Interface edits in an antibody Fv against a Bacteroidota gliding motility-associated protein

Target sequence: EGEAEGCTEISFRTQGGADIGKTQYGFSPNGDGIRDFWEIEGIENYPENSVSVFNRWGDLVFQVEGYDNRSRVFTGEANKLTGLGGGRLPSGTYFFRIHTGHGNSSREVKGFVVLKR

Starting Fv: VH: QVQLQESGPGLVKPSETLSLTCAVSGYSISSGSLLGWIRQPPGKGLEWIGSIYGDGGTKYNPSLKSRVTISVDTSKNQFSLKLSSVTAADTAVYYCAGATFESWGYWNWGQGTLVTVSS VL: QSVLTQPPSVSAAPGQKVTISCSGSSSKLVFSDFSWYQQLPGTAPKRLIYDNSKRESGIPDRFSGSKSGTSATLGITGLQTGDEADYYCGTSLGLTQLVFGGGTKLEIK

The target is a gliding motility-associated C-terminal domain-containing protein, possibly a single domain of it. The site combines a strand surface, including T93, F95, R97, K110 and F112, with the loop from N55 to G58. Antibody residues carry a heavy-chain or light-chain label, all others belong to the target, and numbering is sequential along each chain. All structures and effects are model predictions, untested by experiment. Each step edits the parent sequence, the best design up to that point.

The first step is heavy-chain S33→D, which our model suggests greatly hinders recognition of the target. The CDR-H1 serine has no stable target contact, and the variant cannot be placed reliably, so the contacts leave the loss unexplained.

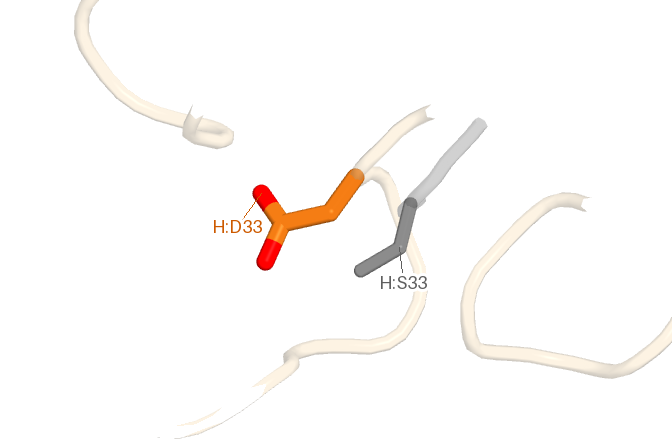
Heavy-chain S33→D on the parent pose, with the old side chain gray and the new one orange; target residues, blue elsewhere, are too distant to appear. Here and below, any dashes link polar atoms that lie close in one sampled model; the text follows the consensus of the predictions, so the two can differ.

Light-chain F31→Y with S32→P, both in CDR-L1, is predicted to render the binder less potent. The phenylalanine lies against F54, L60 and R97, whereas the tyrosine keeps the backbone hydrogen bond to R97 but rests on H99. The proline loses serine's marginal contact with R97. Either the added hydroxyl or a stiffer loop may draw the ring from its largely nonpolar site.

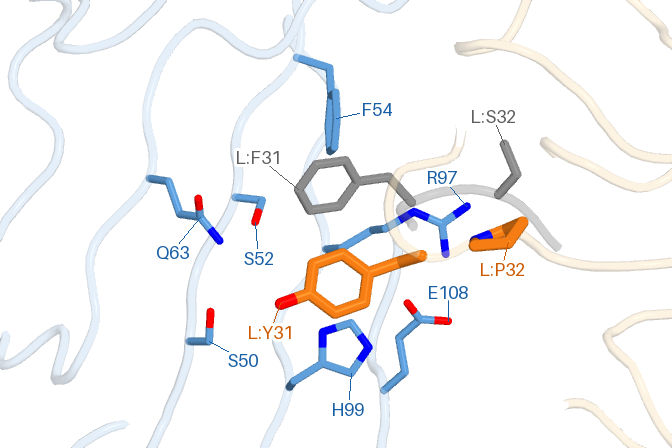
Light-chain F31→Y and S32→P near F54, R97 and H99.

Incorporating heavy-chain D55→E and light-chain S32→G is expected to reduce affinity sharply. The parent's CDR-H2 aspartate forms a salt bridge with R56, while the variant has no dependable binding mode. Glutamate keeps the charge but may reach too far, or glycine may loosen CDR-L1.

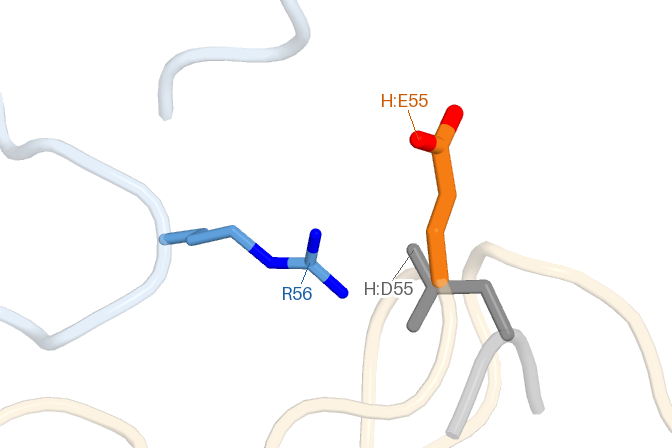
Heavy-chain D55→E beside R56, overlaid on the parent pose.

Our model suggests that heavy-chain F101→P enhances recognition. The CDR-H3 phenylalanine contacts T93, F95 and F112, and the proline here contacts only F112. Since contact is lost, the benefit may come from proline constraining the loop while still offering a small nonpolar face. This variant becomes the parent sequence.

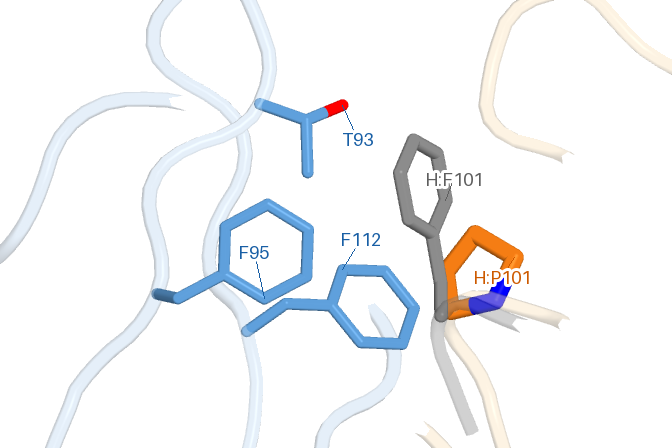
Heavy-chain F101→P with T93, F95 and F112.

Heavy-chain T58→W with light-chain D33→Q renders the binder less potent in the model. Heavy-chain position 58 only grazes W57 with either side chain. The light-chain glutamine trades salt bridges to R97 and K110 for hydrogen bonds to E108 and K110, and the pose shifts. Those charge pairs may be worth more than relief from the like charge of E108, although the edits are not separated.

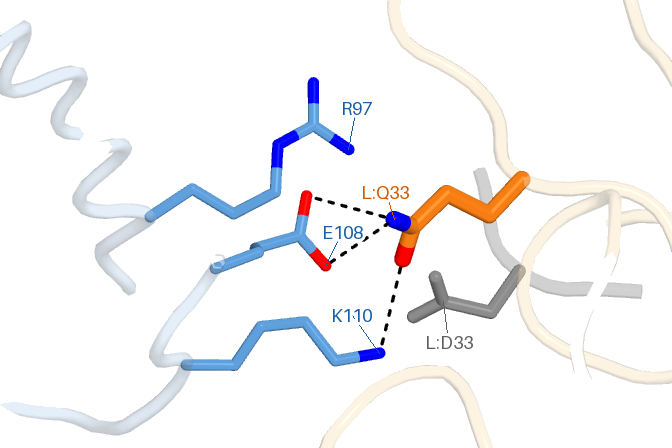
Light-chain D33→Q among R97, E108 and K110.

Incorporating heavy-chain G57→T is predicted to leave affinity about the same. Threonine packs against W57, which glycine scarcely reaches, but the pose shifts, and heavy-chain Y53 loses its packing on W57 and light-chain F31 its packing on R97. Gain and losses appear to cancel, and the parent sequence stays.

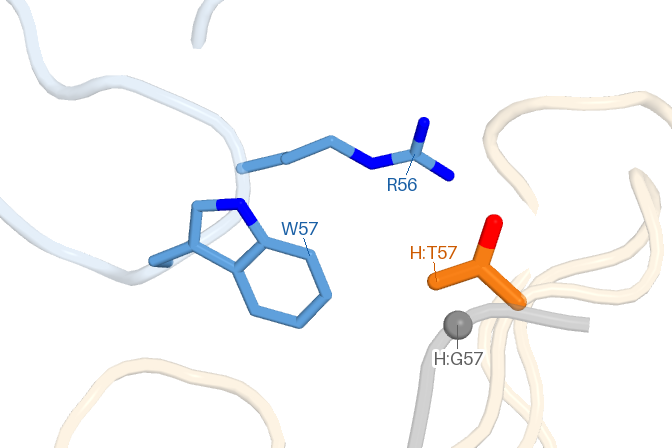
Heavy-chain G57→T near R56 and W57.

Our model suggests that heavy-chain G32→D with light-chain K54→L improves recognition. Neither original residue holds a stable contact in the parent sequence. The CDR-H1 aspartate gains a hydrogen bond to T93, whose hydroxyl suits a carboxylate, while the CDR-L2 leucine just brushes Q15. The bond is a plausible cause, but removing a lysine facing a basic site could also help. Both edits are carried forward.

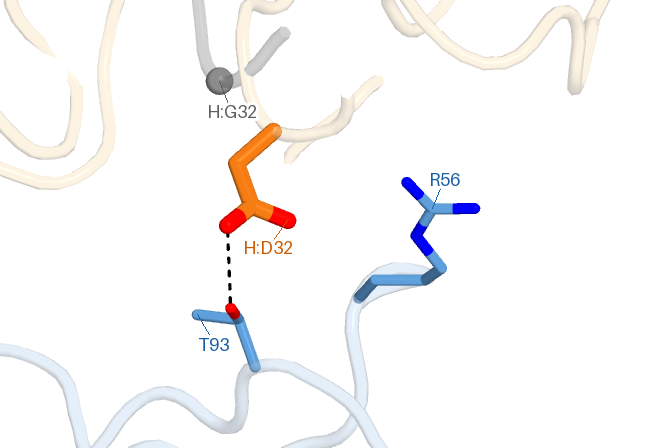
Heavy-chain G32→D with R56 and T93.

Heavy-chain D55→S with light-chain L95→D is predicted to render the binder far less potent, and no reliable pose emerges. Serine cannot replace the salt bridge to R56. The other edit puts a charge where the CDR-L3 leucine nestles against R56, G58 and F95, so either could be damaging.

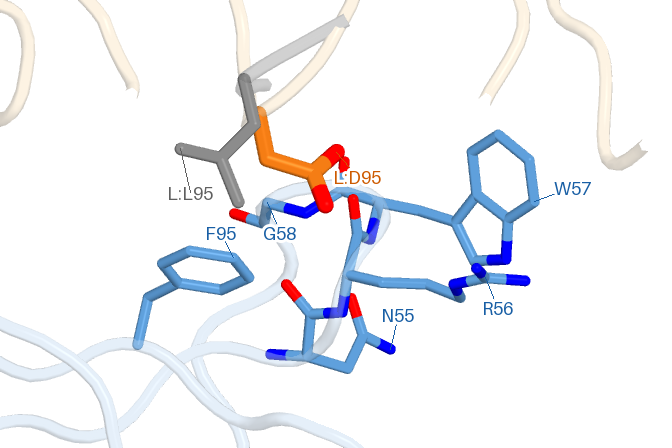
Light-chain L95→D on the parent pose, with R56, G58 and F95.

Incorporating heavy-chain D55→H and W104→Y is expected to reduce affinity greatly, again leaving the pose uncertain. Histidine lacks the negative charge that pairs with R56. The CDR-H3 tryptophan spans F95, R97 and K110, with a backbone hydrogen bond to K110, and a smaller ring may cover that surface poorly.

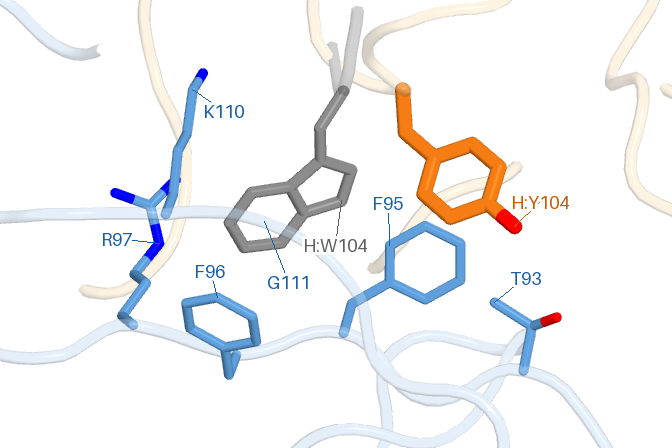
Heavy-chain W104→Y on the parent pose, with F95, R97 and K110.

Our model suggests that heavy-chain D32→N with G57→D hinders recognition. The asparagine keeps the hydrogen bond to T93 and adds one to R56, while the new aspartate forms a salt bridge with R56 and packs on W57. These gains do not explain the decline. Burying polar groups or restricting the CDR-H2 backbone may carry a hidden cost.

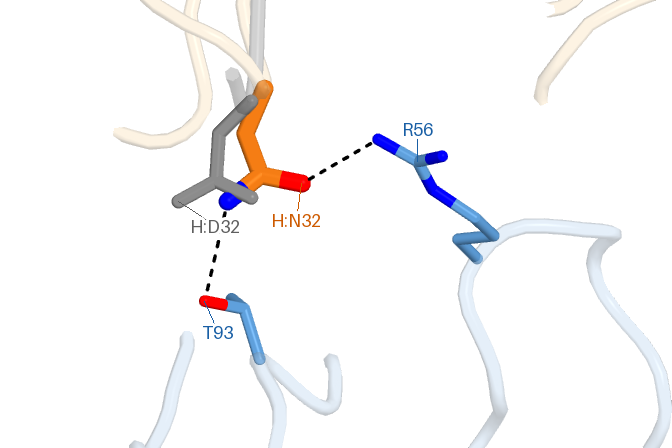
Heavy-chain D32→N with R56 and T93.

Heavy-chain T58→R with P101→G renders the binder much less potent in the model, with no trustworthy pose. Glycine gives up both the rigidity of proline and its packing, which in this parent covers F95 and F112. Arginine replaces a light touch on W57 with a positive charge near the R56 loop, which may also be unfavorable.

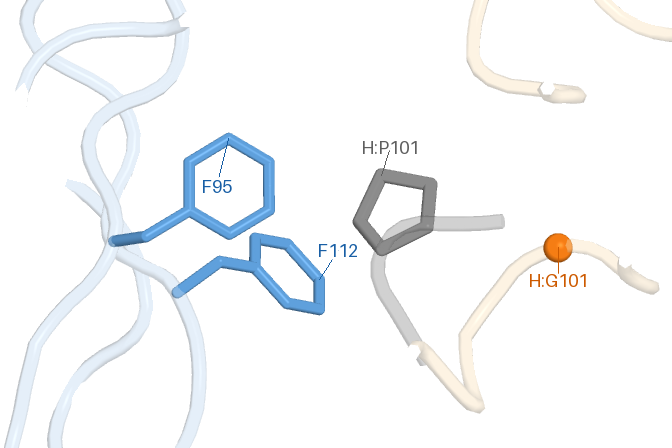
Heavy-chain P101→G on the parent pose, with F95 and F112.

Incorporating light-chain S32→W and L95→Q is predicted to reduce affinity steeply. The Fv adopts a different pose, in which the tryptophan skims N79 and the glutamine hydrogen-bonds to the A78 backbone. The serine's slight contact with R97 and the leucine's packing on R56, G58 and F95 are gone.

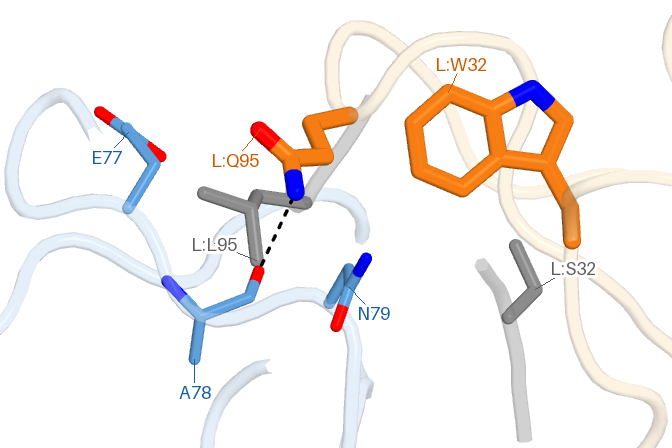
Light-chain L95→Q and S32→W near E77, A78 and N79, with the parent binder overlaid on the new pose.

Our model suggests that heavy-chain Y53→L with P101→W strongly hinders recognition. Leucine still lies against R56 and W57 but cannot make tyrosine's hydrogen bond to the R56 backbone. Tryptophan meets F95 and F112, as proline does, yet heavy-chain D32 and W104 lose their hydrogen bonds to T93 and K110. The bulkier ring may displace its neighbors, though the tyrosine edit could share responsibility.

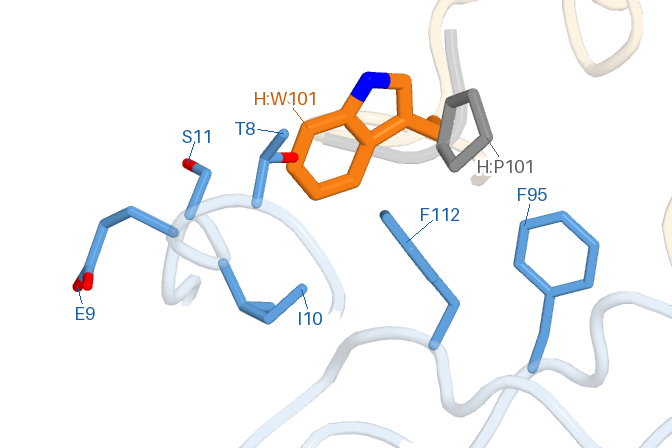
Heavy-chain P101→W with F95 and F112.

Light-chain L95→Q alone is predicted to render the binder far less potent. The pose changes again, and the glutamine meets the A78 backbone and N79 instead of R56, G58 and F95. This edit therefore produces a large loss even without light-chain S32→W. Together with the aspartate variant, it suggests that the position needs a nonpolar side chain.

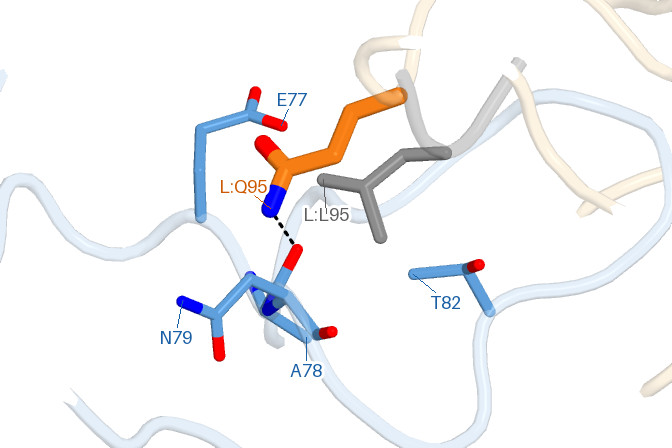
Light-chain L95→Q near A78, N79 and T82, with the parent binder overlaid on the new pose.

The best design combines heavy-chain G32→D and F101→P with light-chain K54→L. It is predicted to bind far better than the starting Fv, with moderate confidence in the modelled interface.

Final Fv: VH: QVQLQESGPGLVKPSETLSLTCAVSGYSISSDSLLGWIRQPPGKGLEWIGSIYGDGGTKYNPSLKSRVTISVDTSKNQFSLKLSSVTAADTAVYYCAGATPESWGYWNWGQGTLVTVSS VL: QSVLTQPPSVSAAPGQKVTISCSGSSSKLVFSDFSWYQQLPGTAPKRLIYDNSLRESGIPDRFSGSKSGTSATLGITGLQTGDEADYYCGTSLGLTQLVFGGGTKLEIK

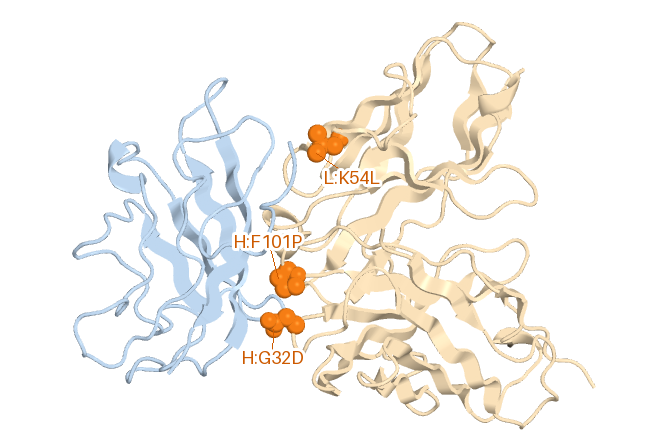
The final complex, with the target pale blue, the binder pale orange and the changed side chains as orange spheres.

The predictions favor nonpolar cover for the target's aromatic surface: light-chain L95 and heavy-chain W104 at F95, compact heavy-chain P101 at F95 and F112, and light-chain F31 at F54. Around these, they favor short acidic side chains, with heavy-chain D55 pairing with R56, light-chain D33 with R97 and K110, and heavy-chain D32 hydrogen-bonding to T93. Heavy-chain Y53 offers the R56 loop both a ring and a hydrogen bond.

The clearest edits to avoid are a polar residue at light-chain 95 and aspartate at heavy-chain 33. Replacing heavy-chain D55, or putting glycine or tryptophan at heavy-chain 101, also appears unfavorable, although that evidence comes only from paired edits. Added contacts near R56 and W57 do not in themselves raise predicted affinity.